# Designing a minibinder for a Clostridium glyoxalase-like domain protein

The target is a glyoxalase-like domain protein from Clostridium.

Target sequence: MYNGLGHIAIRVSDMKRALKFYCSGMGLKQKFSLKDAEEKPWIEYLEIVPGSFIELFYDNKNQIPQKLDPDRLSYLHACIETPDIKNCERQLKENGILTDGPIKMQSDKSWQLWVTDPDGNRIEIMEYTKESLQVQK

Starting binder sequence: GLSEEERAEVEAIIERSKENYPPKALLKALRRRLPGRGLRLSSDEDAAFVRRAIARAFDLDLEIEDDD

The predicted pose of the binder on its target:
């Protein structure tokens, strides 16, 4: 029925800063942009791998930011898989991206590392191991 | 408390990171990051130093700390 997750979409307060964070900082590729019906900037598509994206939406309406509450019934975070989390951490550091803590082993036996973007959106970076529950048959 | 060497390290981290974060987000990120490097921001003086270092890096007034 399905082939995978196509994208996660977030709205950002400052697109120039968000593009620096996600592209220059995290190494995502700005693939293409869309405009709305009034020809105004609307969505930036940031490619993770072919066919998989983070969509960044412009804030055109001066919306009130959502209050983060990890206990509410809501979306919590996105996760990006990496083949080499130590190399990823090193590149993030070189690019001026701060992590929210050290690389840790999860209870599902995958490695995890967290970052928080300029607007407070949490991103998990994860590396599978042979023992990872998520990839076992 | 942060030593002079540790303070210089914090300033270098701020300078490398300042283009990726607004000042308040950078402060929050540093408070999460620095304990993992063994740097504890346990004193009011250390916290004030970090806020002033961020303000200097962003060329802001010295009174931008968390008042209001």
């Amino acid at each position: 029925m399905y082939n995978g997750l196509g994208h996660i979409a977030i709205r950002v307060s400052d697109m120039k800063r968000a593009l620096k964070f996600y592209c220059s900082g995290m190494g995502l590729k700005q693939k293409f942009s869309l405009k709305d019906a009034e020809e105004k900037p609307w969505i930036e598509y940031l490619e993770i791998v072919p066919g998989s994206f983070i969509e960044l939406f412009y804030d055109n309406k001066n919306q009130i930011p959502q209050k983060l509450d990890p206990d509410r019934l809501s979306y919590l975070h996105a996760c990006i898989e990496t083949p080499d989390i130590k190399n990823c951490e090193r590149q993030l550091k070189e690019n001026g991206i701060l992590t929210d803590g050290p690389i840790k082993m999860q209870s599902d036996k995958s490695w995890q590392l967290w970052v928080t973007d300029p607007d407070g959106n949490r991103i998990e970076i994860m590396e599978y191991t042979k023992e990872s529950l998520q990839v076992q048959k | 408390g942060l030593s002079e060497e540790e303070r210089a390290e914090v300033e270098a981290i701020i300078e490398r990171s300042k283009e990726n974060y607004p000042p308040k987000a950078l402060l929050k990120a540093l408070r999460r990051r620095l304990p993992g490097r063994g740097l504890r921001l346990s004193s009011d003086e250390d916290a004030a130093f970090v806020r002033r270092a961020i303000a200097r890096a962003f060329d802001l007034d010295l009174e931008i700390e968390d008042d209001d």

Every structure and change in binding described here is computed by a model, not measured.

## The first helix and its adjoining loop

Is binding lost with aspartate in place of Glu19, in the binder's first helix? The starting design has no reliable placement on the target, so the glutamate has no contacts to report.

Prediction: Yes, binding declines. The candidate cannot be placed either. Aspartate keeps the negative charge on a shorter side chain, but no contact explains the loss.

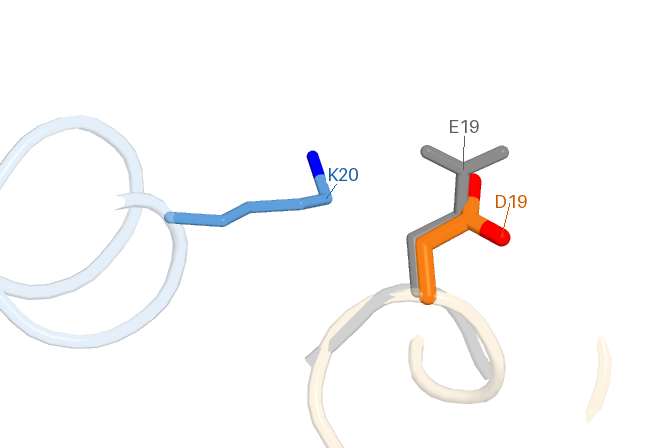
Aspartate in place of binder Glu19, near target Lys20, with the old side chain gray, the new one orange and target residues blue. In every panel, a dashed line is a polar contact in that particular model; the text follows the consensus of the predictions, so the two can differ.

Should we expect phenylalanine in place of Tyr21 to leave binding intact, or change it? This binder loop residue has no dependable contacts in the starting design.

Prediction: Change it, for the worse. Only a hydroxyl group is removed, but with both poses uncertain, its role cannot be read here.

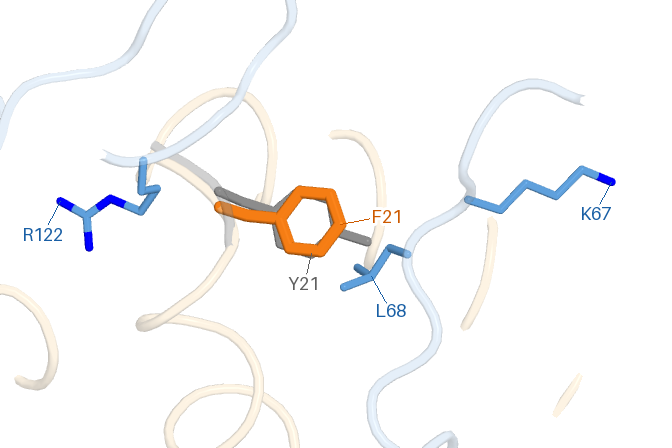
Phenylalanine in place of binder Tyr21, with the old binder overlaid on the new pose near target Lys67, Leu68 and Arg122.

Can a candidate with tyrosine in place of Arg16 out-bind the parent sequence, still the starting design? What this arginine in the binder's first helix touches is unresolved.

Prediction: No, it falls short. Trading a flexible positive side chain for an aromatic ring yields no clear pose, and so no structural explanation.

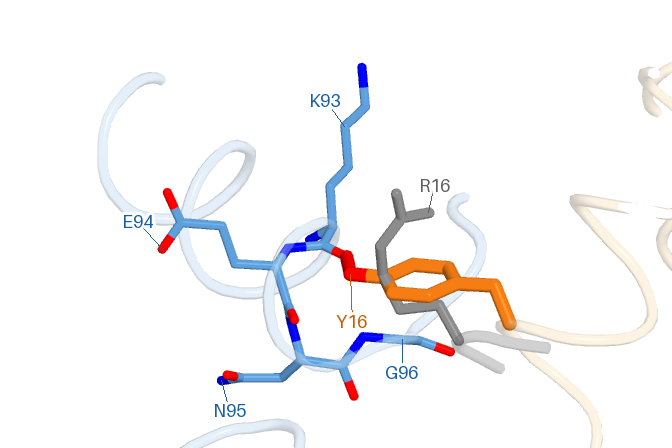
Tyrosine in place of binder Arg16, near target Lys93, Glu94, Asn95 and Gly96.

Does histidine in place of Asn20 leave binding better or worse? The asparagine ends the binder's first helix and has no assignable partners.

Prediction: Neither; binding looks about equal, and the parent sequence stays. A defined pose does appear, with histidine hydrogen-bonding to the backbone of target Lys20 and Asn95 and resting against target Lys20, Phe21, Gly96 and Ile97. These contacts bring no predicted gain.

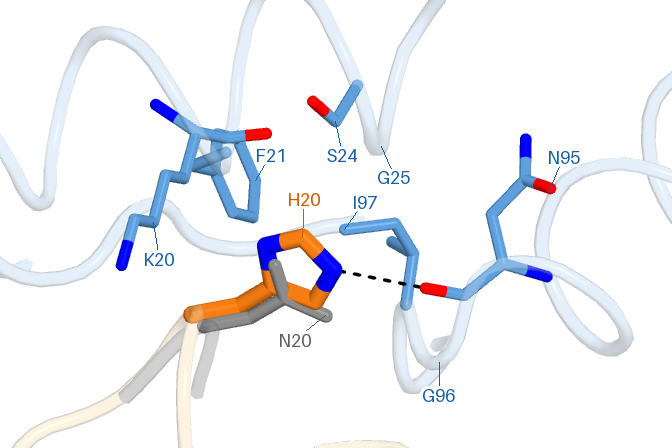
Histidine in place of binder Asn20, near target Lys20, Phe21, Asn95, Gly96 and Ile97.

Would valine in place of Ile13 make binding worse or better? This residue in the binder's first helix also lacks trustworthy contacts in the parent sequence.

Prediction: Neither better nor worse. Shortening the branched side chain by one carbon leaves the pose unresolved, and isoleucine stays.

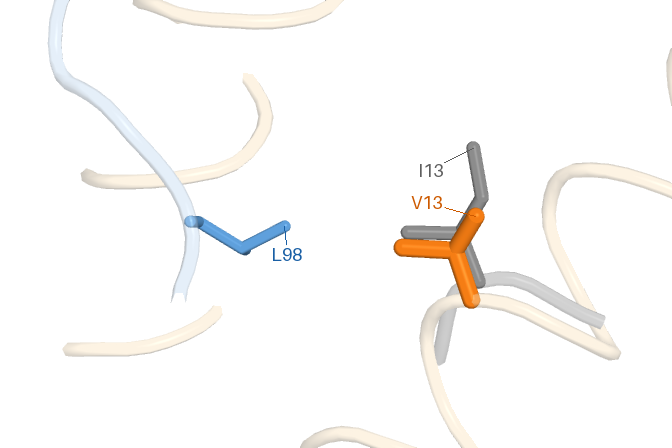
Valine in place of binder Ile13, near target Leu98.

Which direction does binding move with isoleucine in place of Asn20? The binder's small polar amide has no established contacts to give up.

Prediction: Upward, and this candidate becomes the parent sequence. Isoleucine nestles against target Lys20, Phe21 and Gly96 in a well-defined pose. An aromatic ring, a lysine's hydrocarbon stem and the room left by a glycine probably suit a compact hydrophobic side chain better than polar asparagine or histidine.

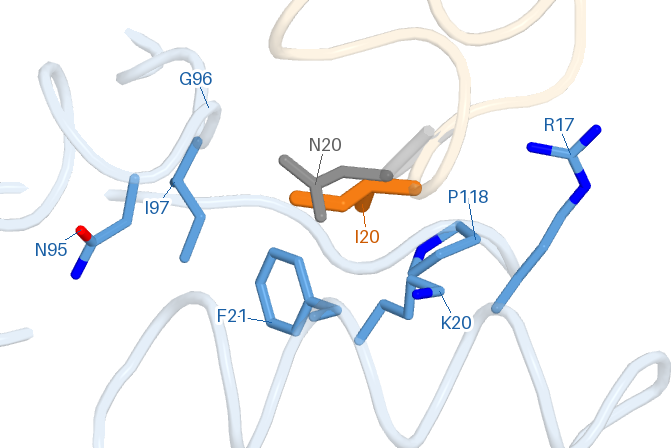
Isoleucine in place of binder Asn20, near target Arg17, Lys20, Phe21 and Gly96.

## Around target Lys20 and Phe21

Is binding lost with phenylalanine in place of Ile20? The binder's isoleucine lies against target Lys20, Phe21 and Gly96.

Prediction: Yes, binding declines. The ring keeps those partners and adds target Ser24, Gly25, Asn95 and Ile97. However, the backbones of binder Lys18 and Tyr21 lose their hydrogen bonds to target Arg17, and binder Glu19 loses its salt bridge to target Lys20. The extra bulk seems to push neighboring residues out of position.

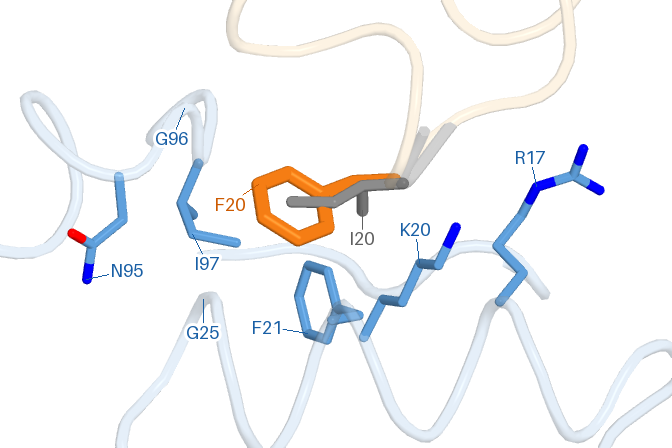
Phenylalanine in place of binder Ile20, near target Arg17, Lys20, Phe21, Gly25 and Gly96.

Should we expect proline in place of Ile20 to preserve binding, or change it? The binder's packing against target Lys20, Phe21 and Gly96 is again in play.

Prediction: Change it, for the worse. The model can no longer place the binder with confidence. Proline restricts the backbone and lacks the amide hydrogen a helix uses, so it may distort this turn.

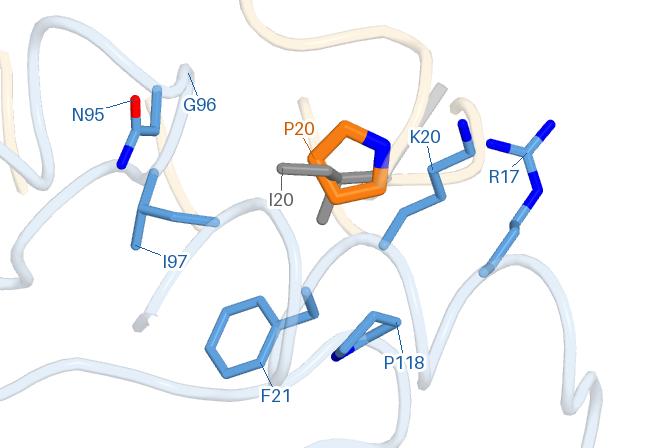
Proline in place of binder Ile20, near target Arg17, Lys20, Phe21 and Gly96.

Can phenylalanine in place of Tyr21 beat the parent sequence now that the binder carries Ile20? The tyrosine touches target Phe21, Ile97 and Leu98. Its hydroxyl bonds to the backbone of target Leu98, and its own backbone to target Arg17.

Prediction: No, it falls short. Phenylalanine keeps the bond to target Arg17 but now lies against target Phe21 and Pro118, while binder Ile13 picks up target Leu98. The missing hydroxyl probably serves to tether the ring beside target Leu98.

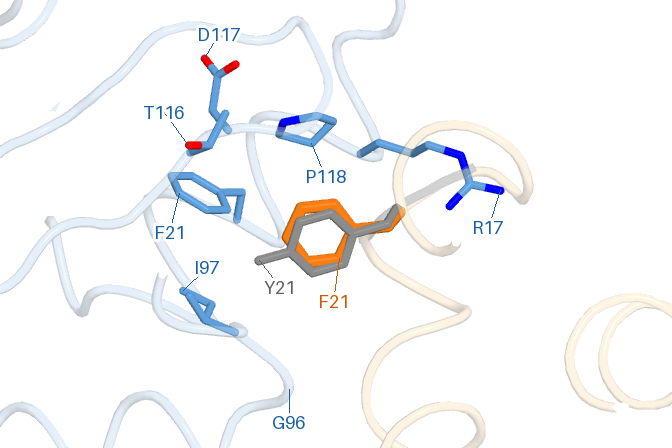
Phenylalanine in place of binder Tyr21, near target Arg17, Phe21, Ile97 and Pro118.

## Two helices and the loop between them

Does tyrosine in place of Arg16 leave binding better or worse in this parent sequence? The binder's arginine only grazes target Lys93, Glu94, Asn95 and Gly96.

Prediction: Neither; binding looks about equal, so arginine stays. Tyrosine hydrogen-bonds to the backbone of target Glu94 and leans on that residue and target Gly96, without evident benefit. The same substitution is unfavorable in the starting design, so its predicted effect depends on the surrounding sequence.

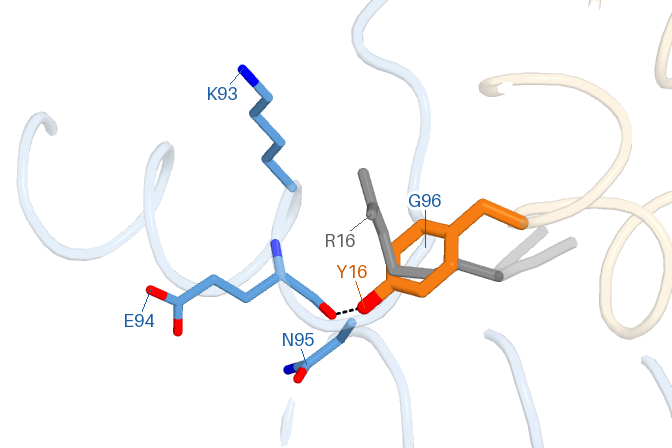
Tyrosine in place of binder Arg16, beside target Lys93, Glu94, Asn95 and Gly96.

Would glutamate in place of Gly36 make binding worse or better? This glycine in the binder's second helix makes no consistent contact with the target.

Prediction: Neither better nor worse. Glutamate reaches target Gly101 but finds no charged partner, which may be why it adds so little. It is not carried forward.

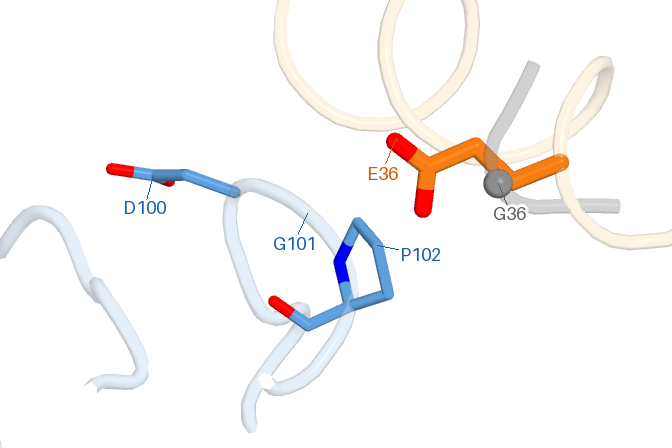
Glutamate in place of binder Gly36, with the old binder overlaid on the new pose near target Asp100, Gly101 and Pro102.

Which way does binding move with glutamine in place of Glu19? The binder's glutamate lies along target Lys20 and forms a salt bridge with it, while its backbone bonds to target Arg17.

Prediction: Nowhere; it stays flat, and glutamate remains. Glutamine keeps the packing and backbone bond and now hydrogen-bonds to target Lys20, while binder Tyr21 slips off target Ile97. Reach may matter more than charge here, although the shorter aspartate's poorer showing comes from a design with no clear pose.

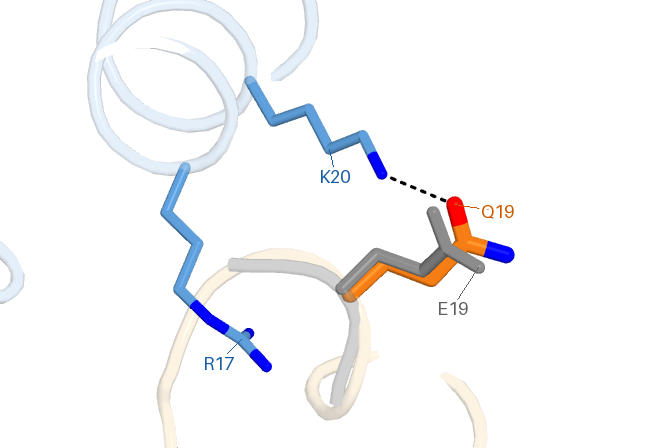
Glutamine in place of binder Glu19, near target Arg17 and Lys20.

Is binding lost with threonine in place of Tyr21? The binder's tyrosine spans target Phe21, Ile97 and Leu98, with hydrogen bonds to target Arg17 and the Leu98 backbone.

Prediction: Yes, binding declines sharply. No reliable pose survives. Threonine has a hydroxyl too, but is probably too short to deliver it to the same spot or to replace the ring's packing.

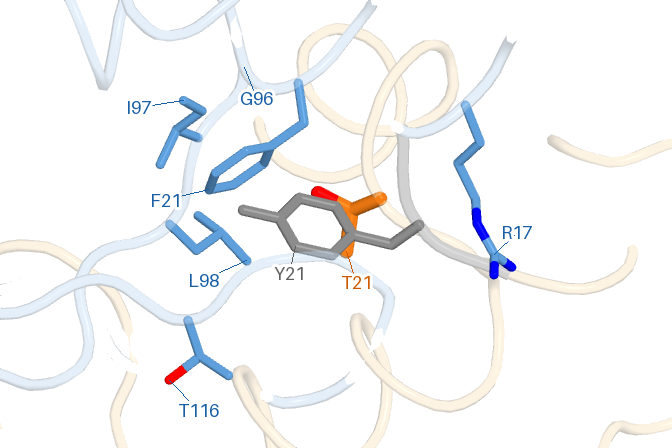
Threonine in place of binder Tyr21, near target Arg17, Phe21, Ile97 and Leu98.

Should we expect leucine in place of Ala29 to leave binding intact, or change it? The alanine, in the binder's second helix, touches target Leu98.

Prediction: Leave it intact. Leucine also meets target Leu98, but binder Tyr21 stops packing against that residue. One hydrophobic contact seems to be traded for another, and alanine stays.

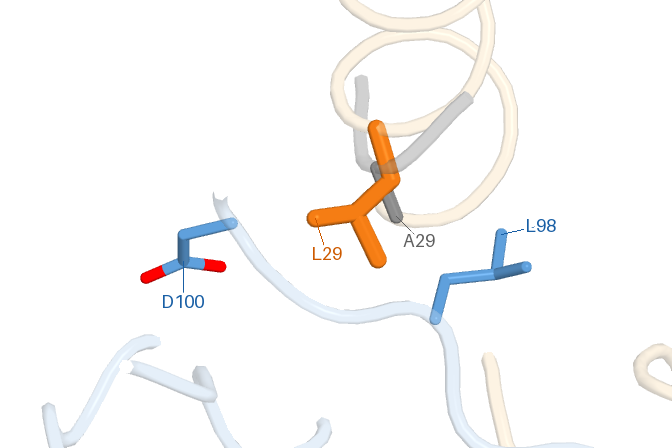
Leucine in place of binder Ala29, near target Leu98 and Asp100.

## Along the target's Lys93 to Thr99 stretch

Can a candidate with lysine in place of Arg16 out-bind the parent sequence? The binder's arginine makes only glancing contact with the target from Lys93 to Gly96.

Prediction: Yes, it can, and lysine joins Ile20 in the parent sequence. It settles against target Gly96. Binder Ile13 gains contact with target Leu98 and binder Arg32 with target Thr116, while binder Tyr21 loses target Ile97. Since the charge is unchanged, a tip slimmer than arginine's or tyrosine's may let both helices seat better.

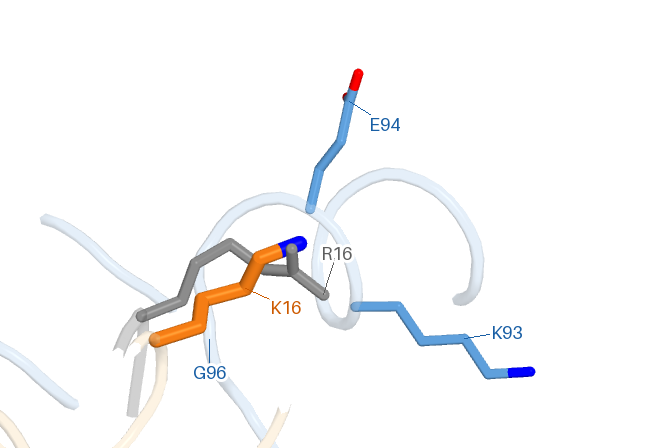
Lysine in place of binder Arg16, near target Lys93, Glu94 and Gly96.

Does histidine in place of Arg33 leave binding better or worse? This arginine in the binder's second helix hydrogen-bonds to target Thr99 and sits near target Lys93, which is also positive.

Prediction: Better, by a large margin, and this becomes the parent sequence. Histidine hydrogen-bonds to both the side chain and backbone of target Thr99 and rests against target Leu98. Binder Ser17 also gains contact with that leucine as binder Ile13 loses it. The shorter, mostly neutral ring likely relieves charge repulsion while fitting the target's loop more closely.

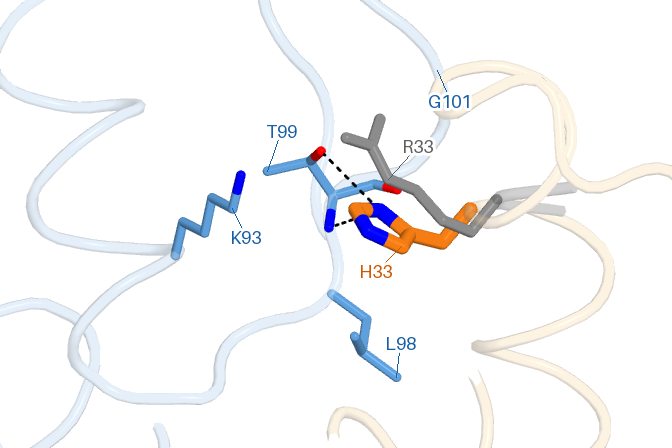
Histidine in place of binder Arg33, near target Lys93, Leu98, Thr99 and Gly101.

## The binder's loop and its flanking helices

Would leucine in place of Tyr21 make binding worse or better? The binder's tyrosine now touches target Phe21 and Leu98, and still hydrogen-bonds to target Arg17 and the Leu98 backbone.

Prediction: Much worse. Leucine lies against target Phe21 and Pro118, and the backbones of binder residues 18, 19 and 21 all lose their bonds to target Arg17. Binder Ile13, Pro22 and Arg32 gain interactions with target Leu98, Pro118 and Thr116, respectively, but these do not compensate. Taken with phenylalanine and threonine, this suggests that the site needs both ring and hydroxyl.

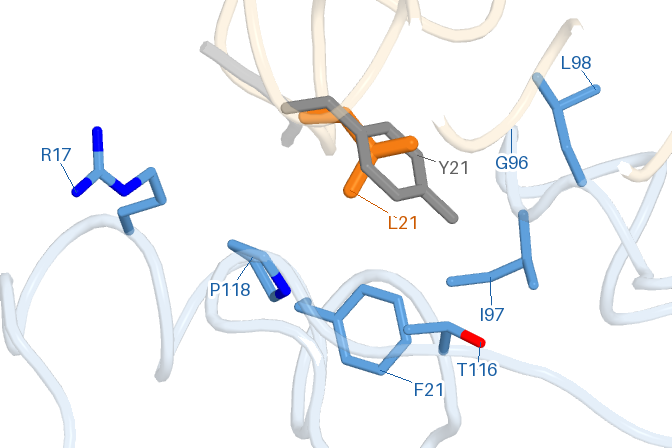
Leucine in place of binder Tyr21, near target Arg17, Phe21, Leu98 and Pro118.

Which direction does binding move with lysine in place of Arg31? This residue in the binder's second helix has no lasting partner on the target.

Prediction: Nowhere; it stays flat. Lysine finds no partner either, as might be expected of a like-charged swap away from the interface. Arginine stays.

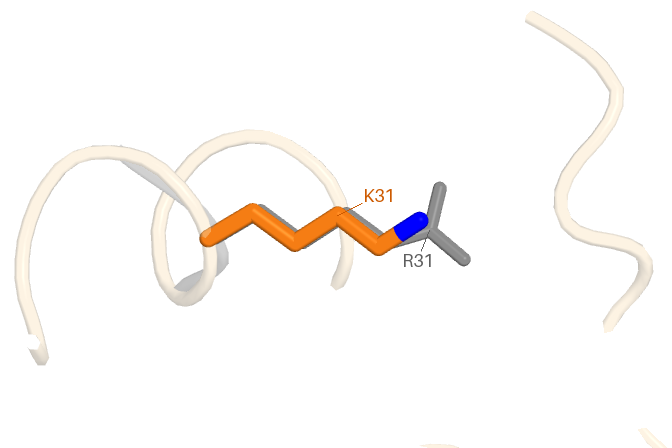
Lysine in place of binder Arg31, with no target residue near enough to draw.

Is binding lost with glycine in place of Ser17? From the binder's first helix, the serine hydrogen-bonds to the backbone of target Gly96 and touches target Leu98.

Prediction: Yes, binding declines. Glycine merely brushes those residues. Binder Glu19 and Tyr21 lose their backbone bonds to target Arg17, and the salt bridge to target Lys20 breaks. Binder Ile13, Tyr21 and Pro22 gain packing with target Leu98, Ile97 and Pro118, respectively. Losing the hydroxyl probably lets the binder shift, and glycine's flexibility may loosen the helix.

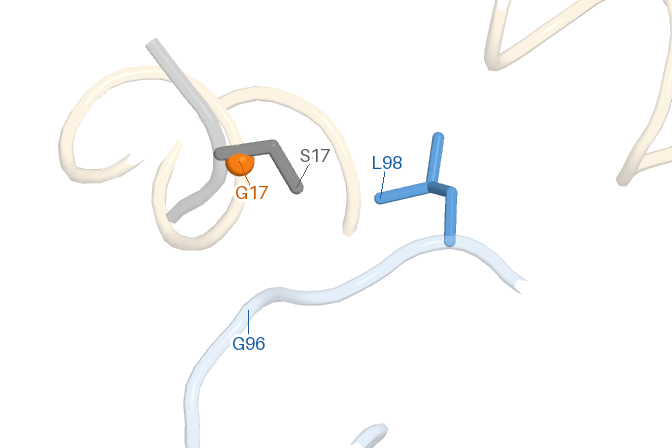
Glycine in place of binder Ser17, near target Gly96 and Leu98.

## What this target wants from a binder

The best design carries lysine in place of Arg16, isoleucine in place of Asn20 and histidine in place of Arg33. It is predicted to bind far better than the starting design, with a confidently modelled interface.

Final binder sequence: GLSEEERAEVEAIIEKSKEIYPPKALLKALRRHLPGRGLRLSSDEDAAFVRRAIARAFDLDLEIEDDD

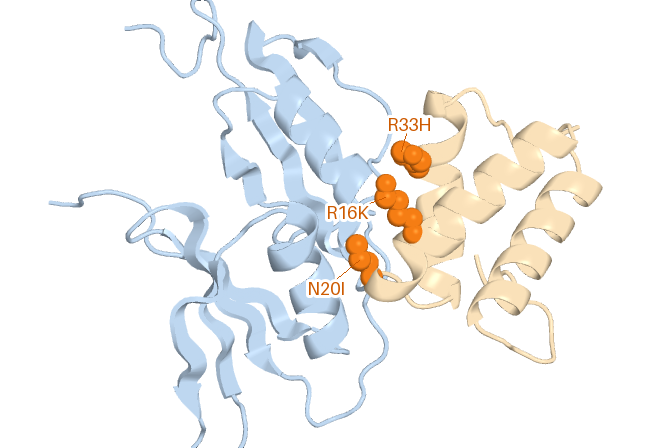
The whole final complex, with the target pale blue, the binder pale orange and side chains that differ from the start as orange spheres.

The predictions favor an anchor where the binder's first helix meets its loop. Position 20 does best with a compact hydrophobic side chain against target Lys20, Phe21 and Gly96. Position 21 calls for tyrosine, which combines ring packing with a hydrogen bond to the backbone of target Leu98. Nearby, the model prefers slender lysine at binder position 16, serine's hydroxyl at 17, and glutamate or glutamine at 19 to reach target Lys20.

On the binder's second helix, the predictions favor histidine at 33, a mostly neutral hydrogen-bonding partner for target Thr99. Binder Ala29 and Leu30 help surround target Leu98, and binder Arg32 forms a salt bridge with target Asp100, though no candidate tests positions 30 or 32.

The predictions argue against phenylalanine or proline at binder position 20, glycine at 17, arginine at 33 beside target Lys93, and giving up either the ring or the hydroxyl at 21. They also favor preserving the binder's backbone hydrogen bonds to target Arg17, since candidates that trade them for extra packing elsewhere are all predicted to bind less well.